The target is a bacterial sulfurtransferase of the TusA family.

Target sequence: MEHEIKKHLNLHGVACPMNFVKTKLALEELESGEYLEVILDEGEPMLNVPRSLKEEGHRVVKVEPIGETFRVVVKKG

Starting antibody Fv, numbered sequentially along each chain: VH: QVQLVQSGAEVKKPGASVKVSCKVSGYTSEARILHWVRQAPGKGLEWMGGFVLYAPERIYAQKFQGRVTMTEDTSTDTAYMELSSLRSEDTAVYYCATLPLRLYLGLVENGDDDVDVWGQGTTVTVSS VL: QSALTQPASVSGSPGQSITISCTGTSSEIGDGNLVSWYQQHPGKAPKLMIYDDSKRPSGVSNRFSGSKSGNTASLTISGLQAEDEADYYCSSFLGDYRTVFGTGTKVTVL

Backbone model:
């Protein structure tokens, strides 16, 4: 069953580190256990942002390809 | 569950090309890397290259750059590896394998059952 | 692209523990490189035993454990059993979706 997404964030075209900063700010608006969907470009965004979110205590529960981007679902820690 | 079924064994002459197929079934929407790994008789595993399923980028091991082409047909969920200018040392079992992109990135928890999946292997024999 | 270095063979008696090393450069096995271990019986495809340096897939016995220190990863098999006799390969994720395998180690159970 799909997770109920509380917030959607489209970071297509947003480079590191700003994409990570925007993702952290969006997560601050959520309660622990709620889900954020973020769209990230391939390359450095996908190699860095999900890992950084894990290091901050969040869990990346899904990564789906969408065209030339990725849909990343994050459970706030 | 994800399953990989590869095409049958091939016998080729030196200088020819071979194209091995790998049909992906049971694929969910989760992003996965598909890569090709070969193993010559009595030898170890050798990574040849790979790509994220449904994404355009192809990454090839330097040893095979210029001789290998990896493609997919999204209408049939089939990946292909083509190796050209075959030599006798290309005699090997060729495997396709997948793993979740989350696994590659270290985002999978301990004890997960969504891990790598390997095809059964395709034997390619290059002889005159 | 060079292979990660493993001993060619390791042997042990039933019930003992053995350790297989896997060594690379700092760019092949370092803090940012995730190491996996595969078991391969003759005629079979490899089976993942360890991922993310030390994690086990569901269904893999806790007799298998992995660790990484410096540029060396290690696989330890405790309580060695006859069915553990196989070839073992380490692998490392290099980034940019690249992977490298080790040279392989034949484990013999005496």
């Amino acid at each position: 069953m799909e997770h109920e997404i509380k917030k959607h964030l489209n970071l297509h075209g947003v480079a590191c580190p700003m994409n990570f900063v925007k993702t952290k700010l969006a997560l601050e608006e959520l309660e622990s256990g709620e889900y954020l969907e973020v769209i990230l470009d391939e390359g450095e965004p996908m190699l860095n942002v999900p890992r950084s979110l894990k290091e901050e205590g969040h869990r990346v529960v899904k990564v789906e390809p969408i065209g030339e981007t990725f849909r990343v679902v994050v459970k706030k820690g | 569950q994800v399953q990989l079924v590869q095409s049958g064994a091939e016998v080729k002459k030196p200088g020819a090309s071979v194209k091995v197929s790998c049909k992906v079934s049971g694929y969910t929407s989760e992003a996965r890397i598909l890569h090709w790994v070969r193993q010559a008789p009595g030898k170890g595993l050798e990574w040849m290259g790979g790509f994220v399923l449904y994404a355009p980028e192809r990454i090839y091991a330097q040893k095979f750059q210029g001789r290998v082409t990896m493609t997919e047909d999204t209408s049939t969920d089939t990946a292909y590896m083509e190796l050209s200018s075959l030599r006798s040392e290309d005699t090997a079992v060729y495997y396709c394998a997948t793993l979740p992109l989350r696994l590659y990135l270290g985002l999978v928890e301990n004890g997960d059952d969504d891990v790598d999946v390997w095809g059964q292997g395709t034997t390619v024999t290059v002889s005159s | 692209q060079s292979a990660l270095t493993q001993p060619a063979s390791v042997s042990g008696s039933p019930g003992q523990s053995i350790t297989i090393s896997c060594t690379g450069t700092s760019s092949e096995i370092g803090d940012g490189n995730l190491v996996s271990w595969y078991q391969q019986h003759p005629g079979k495809a490899p089976k993942l035993m360890i991922y993310d340096d030390s994690k086990r897939p569901s269904g893999v016995s806790n007799r298998f454990s992995g660790s990484k220190s410096g540029n060396t990863a290690s696989l330890t098999i405790s309580g060695l059993q006859a069915e553990d006799e196989a070839d073992y390969y380490c692998s490392s994720f290099l980034g940019d979706y690249r992977t490298v395998f080790g040279t392989g180690t034949k484990v013999t159970v005496l």

All structures and outcomes here are computed rather than measured, and real binding may differ.

## Mutant 1

Heavy A31W is predicted to be strongly unfavorable for binding. In the starting design, this CDR-H1 alanine forms a backbone-to-backbone hydrogen bond with target V63 and rests against target V63, P65 and F70. The mutant cannot be placed reliably on the target. With the backbones so close, there is probably no room for tryptophan.

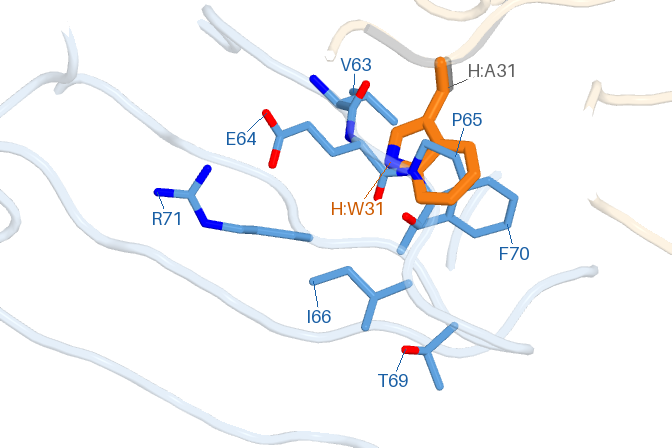
Heavy A31W is overlaid on the earlier pose, with the old side chain gray, the new one orange and target residues, including V63, P65 and F70, blue. Here and below, any dashes link polar atoms that lie close in one sampled model; the text counts only contacts that most of the models share.

## Mutant 2

With heavy R102W, the binder's modelled hold on the target loosens sharply. The CDR-H3 arginine lies along the target strand from V60 to V63 without forming a salt bridge. Tryptophan leaves the binding geometry uncertain, perhaps because its rigid rings cannot follow the strand as a flexible chain can.

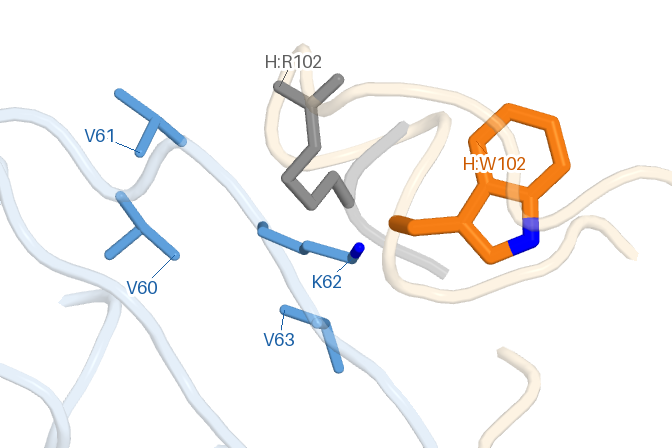
Heavy R102W is shown beside target V60, V61, K62 and V63.

## Mutant 3

Given heavy R102F, binding is expected to diminish, though less than with tryptophan. Again, no dependable complex emerges. Phenylalanine should suit the target's valines in polarity, so its broad, flat shape may be the difficulty.

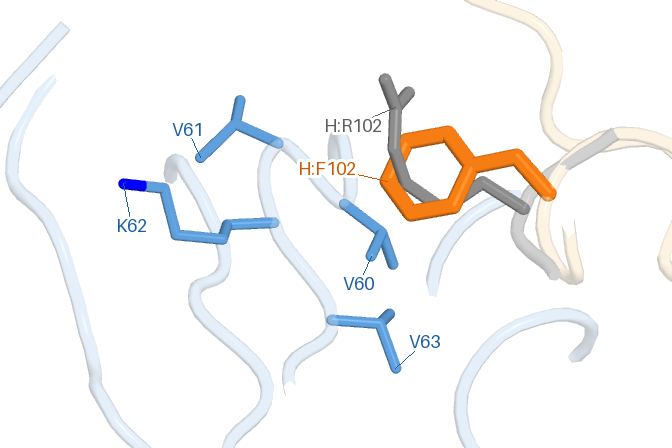
Heavy R102F is shown with target V60 through V63.

## Mutant 4

Heavy A31L/E109T with light D52G makes the predicted hold much looser. Besides enlarging the alanine beside target V63, the changes remove the charge that CDR-H3 E109 uses in a salt bridge with target R59. Light D52, in CDR-L2, only grazes target K54. The mutant's placement is uncertain, and crowding and the missing charge could both contribute.

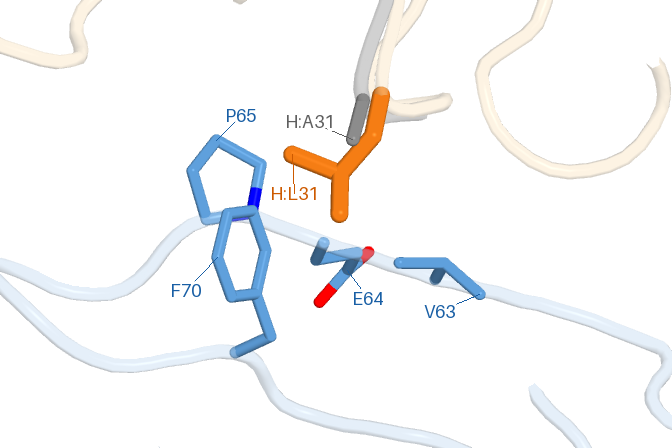
Heavy A31L is overlaid on the earlier pose near target V63, P65 and F70.

## Mutant 5

Taken together, heavy L105Y/L107D appear to disfavor predicted binding strongly. In CDR-H3, L105 only brushes target M46 and L47, whereas L107 nestles against target P50, K54 and V60. No reliable arrangement is found for the mutant. Burying aspartate against largely nonpolar surface would probably be costly, although the tyrosine may also matter.

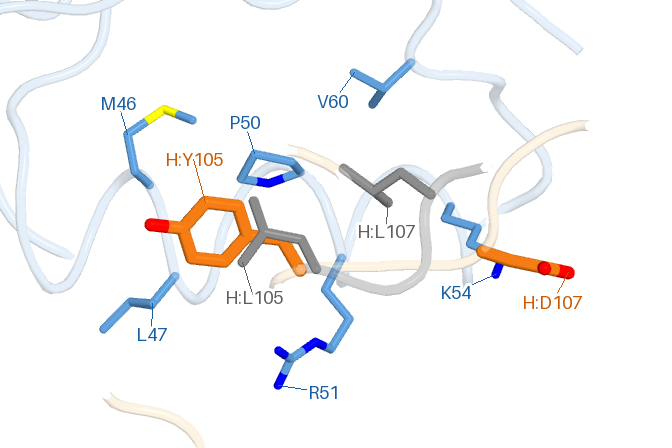
Heavy L105Y/L107D is overlaid on the earlier pose near target M46, L47, P50, K54 and V60.

## Mutant 6

Heavy L53I/G106W greatly weakens computed binding. Heavy L53, in CDR-H2, scarcely reaches target P65, while the backbone of heavy G106 hydrogen-bonds to target K54. The mutant has no well-defined position on the target. Glycine may permit a CDR-H3 shape that tryptophan cannot adopt, but the two changes are not tested separately.

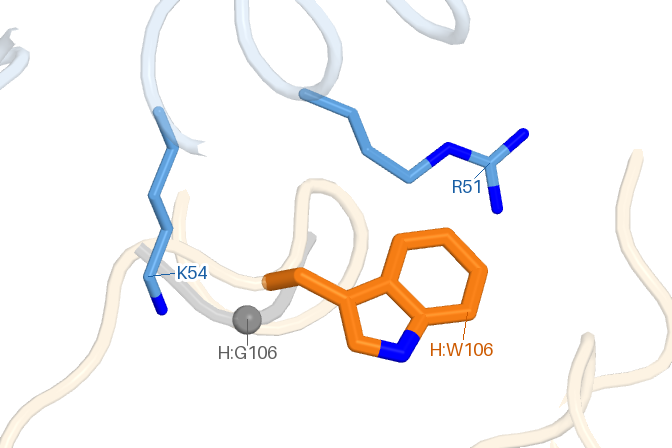
Heavy G106W is shown near target R51 and K54.

## Mutant 7

Heavy R102L is predicted to be strongly favorable for binding, and this mutant replaces the start as the working design. Where arginine spans target V60 to V63, leucine contacts just V60 and V63. Elsewhere, heavy E30 gains contact with target K62 and a hydrogen bond to the target V63 backbone, and light K55 no longer sits near the like-charged target K54.

Since both aromatic replacements fare poorly, these valines seem to prefer a compact aliphatic partner. Removing a positive charge beside target K62 may help, but cannot alone explain the gain, because the aromatics remove it too.

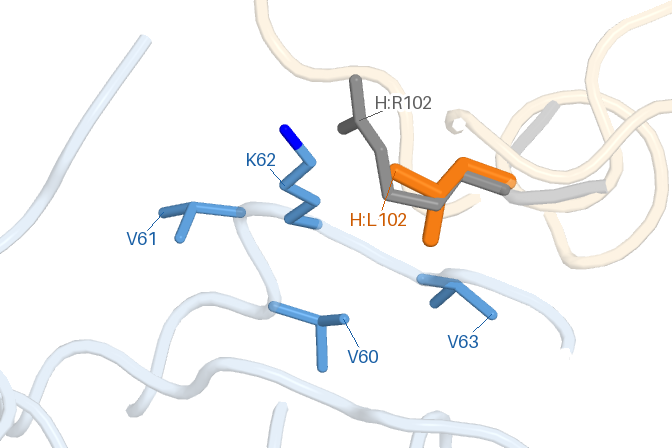
Heavy R102L is shown alongside target V60 through V63.

## Mutant 8

With heavy A31V, the modelled hold loosens greatly. In the working design, alanine retains its backbone bond to target V63 and touches target V63 and F70. Valine yields no trustworthy complex, suggesting that even a modest, branched enlargement obstructs this close approach.

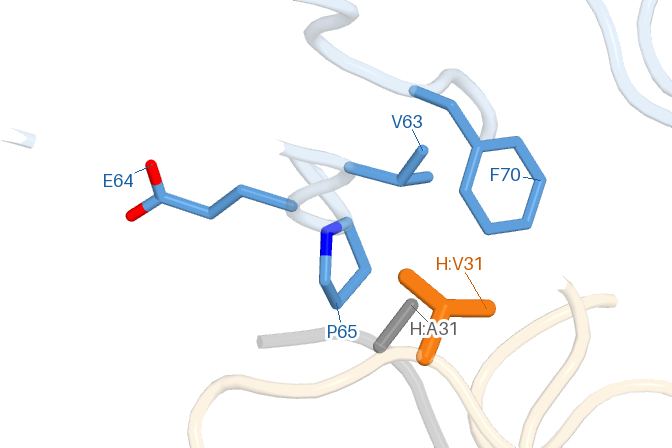
Heavy A31V is shown with target V63, E64, P65 and F70.

## Mutant 9

Given heavy Y54R, binding is expected to improve, and the change is carried forward. The CDR-H2 tyrosine only skims target P65 and G67, whereas arginine settles against that proline, plausibly through its methylene chain. Light Y97 also gains contact with target L47, while heavy E30 loses its bond to the target V63 backbone. No salt bridge appears, so the benefit may come from packing.

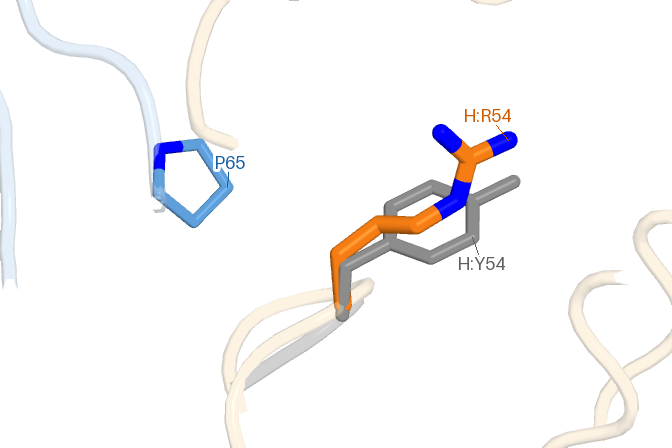
Heavy Y54R is shown next to target P65.

## Mutant 10

The changes are heavy P56L/L105Q, and the predicted hold is looser. In the working design, CDR-H2 P56 rests on target E68, and heavy L105 on target L47. Hydrogen bonds replace these contacts, linking the heavy L56 backbone to target E42 and heavy Q105 to the target M46 backbone. Heavy E30 also regains its bond to target V63. Such bonds must compete with water and may not repay the lost packing.

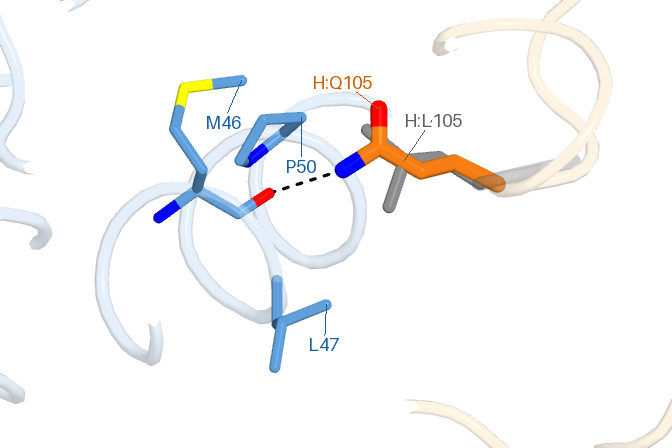
Heavy L105Q is shown near target M46, L47 and P50.

## Mutant 11

As a set, heavy A31I/A55S/L105K appears to disfavor modelled binding strongly. Isoleucine adds bulk beside target V63, serine replaces an alanine at the fringe of target E42, G67 and F70, and lysine puts a charge where leucine meets target L47. The resulting complex is too uncertain to interpret. The loss matches the other enlargements of heavy A31, although any of the changes could contribute.

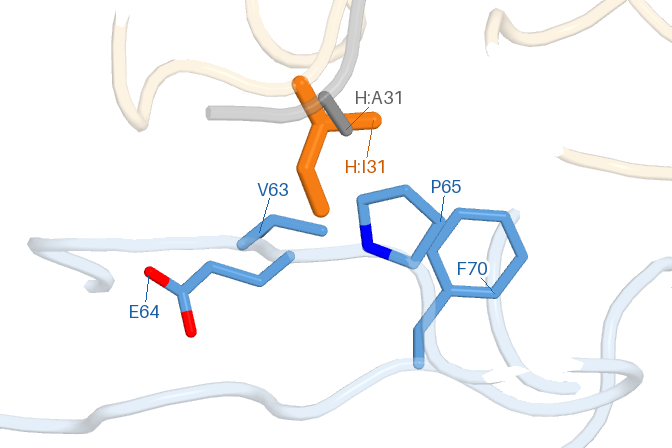
Heavy A31I is overlaid on the earlier pose beside target V63, P65 and F70.

## Mutant 12

Heavy Y27I/P56Y/E57R improves predicted binding, and all three changes enter the working design. Heavy Y56 lies against target G67 and E68 and bonds through its backbone to target E42. Heavy R57, also in CDR-H2, keeps the glutamate's backbone bond and packing with target E42, adds contact with target G43, and ends a close pairing of negative charges.

In CDR-H1, position 27 gives up a marginal contact with target P65, and heavy R54 also loses its packing there. In CDR-L3, D96 meets target L47 and Y97 hydrogen-bonds to target E42. Relief of repulsion is a plausible contributor, but is not isolated.

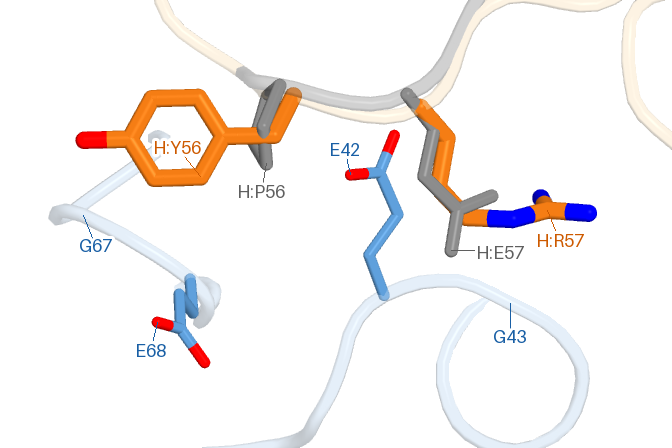
Heavy P56Y/E57R is shown with target E42, G43, G67 and E68.

## Mutant 13

Heavy A55I/Y56P is computed to be favorable for binding and is kept. Alanine hardly reaches target E42 and F70, whereas isoleucine fits against target E42, P65, E68 and F70. The restored proline retains contact only with target E68. Heavy R57 trades its earlier contacts for a salt bridge with target E42, and heavy L101 gains target M46, although light K55 again approaches target K54. Isoleucine probably fills unused space, while proline may help by shaping the loop.

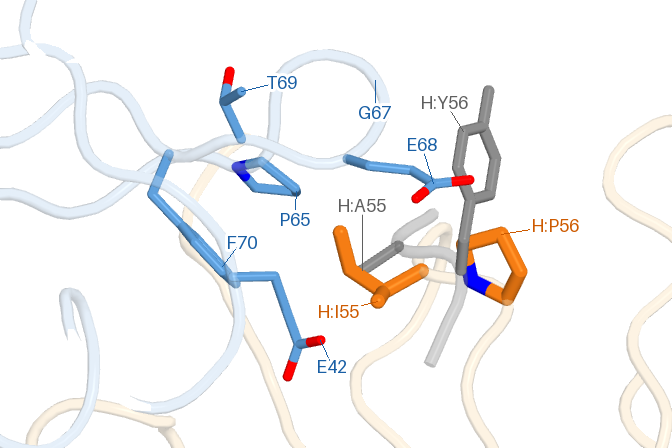
Heavy A55I/Y56P is shown among target E42, P65, E68 and F70.

## Mutant 14

With heavy S29K/E30I, the predicted hold is essentially unchanged, so the working design stands. In CDR-H1, lysine keeps the serine's contact with target E64 but loses its hydrogen bond and forms no salt bridge. Isoleucine makes firmer contact with target K62 than glutamate does, and light K55 separates from target K54. These gains and losses may cancel.

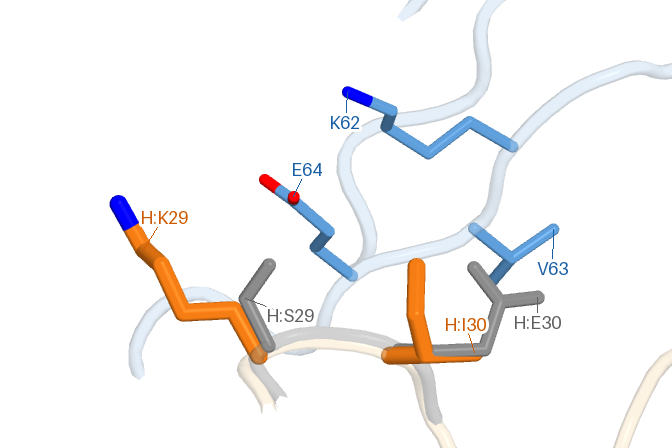
Heavy S29K/E30I is shown beside target K62, V63 and E64.

## Mutant 15

Given heavy R54S/L107F with light D96M, expected binding is about the same, and the changes are not kept. Heavy position 54 remains peripheral. Heavy F107 preserves the leucine's contacts and adds target R59, while light M96 lies against target G43 and L47, where aspartate only grazes the latter. Heavy R57 and L102 also gain packing, and light K55 moves away from target K54. The contacts do not explain why no benefit follows.

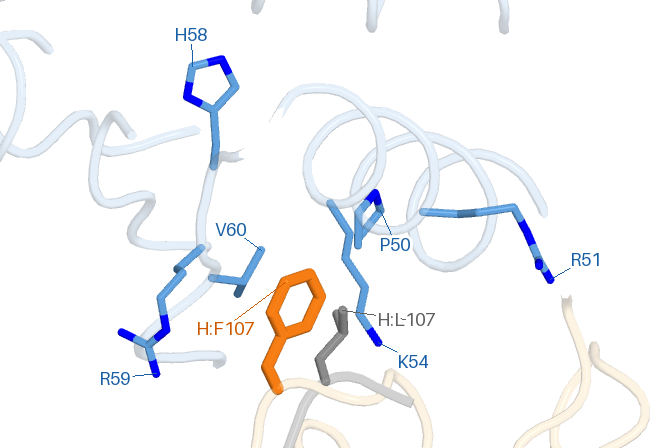
Heavy L107F is shown with target P50, K54, R59 and V60.

## Final design

The best design is mutant 13, which carries heavy Y27I/Y54R/A55I/E57R/R102L and the original light chain. It is predicted to bind far better than the start.

Final sequence: VH: QVQLVQSGAEVKKPGASVKVSCKVSGITSEARILHWVRQAPGKGLEWMGGFVLRIPRRIYAQKFQGRVTMTEDTSTDTAYMELSSLRSEDTAVYYCATLPLLLYLGLVENGDDDVDVWGQGTTVTVSS VL: QSALTQPASVSGSPGQSITISCTGTSSEIGDGNLVSWYQQHPGKAPKLMIYDDSKRPSGVSNRFSGSKSGNTASLTISGLQAEDEADYYCSSFLGDYRTVFGTGTKVTVL

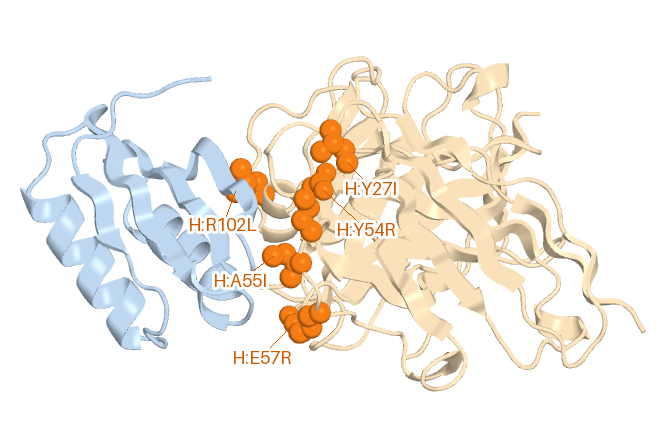
The final complex is shown with the target pale blue, the binder pale orange and side chains that differ from the start as orange spheres.

## What the target favors

The predictions favor closely fitted, mostly aliphatic side chains on the heavy loops. The clearest preferences lie along target V60 to V63: alanine at heavy 31, where the backbones pair, and leucine at heavy 102. Heavy V52, I55 and L101 cover target F70, while heavy L105 and light Y97 cover target L47. Heavy 107 suits a nonpolar residue against target P50 and V60, with phenylalanine apparently tolerated in place of leucine.

Around this core, the favored design pairs heavy R57 with target E42 and heavy E109 with target R59. Hydrogen bonds join heavy S29 to target E64, though this one seems dispensable, and the heavy G106 backbone to target K54. Support for these choices comes only from modelled contacts and combined changes. Arginine at heavy 54 helps when introduced but later appears replaceable.

The predictions argue against enlarging heavy 31 or placing aromatics at heavy 102. More tentatively, they disfavor bulk at heavy 106 and polar or charged residues at heavy 105 and 107. Extra contacts or hydrogen bonds alone do not ensure better predicted binding.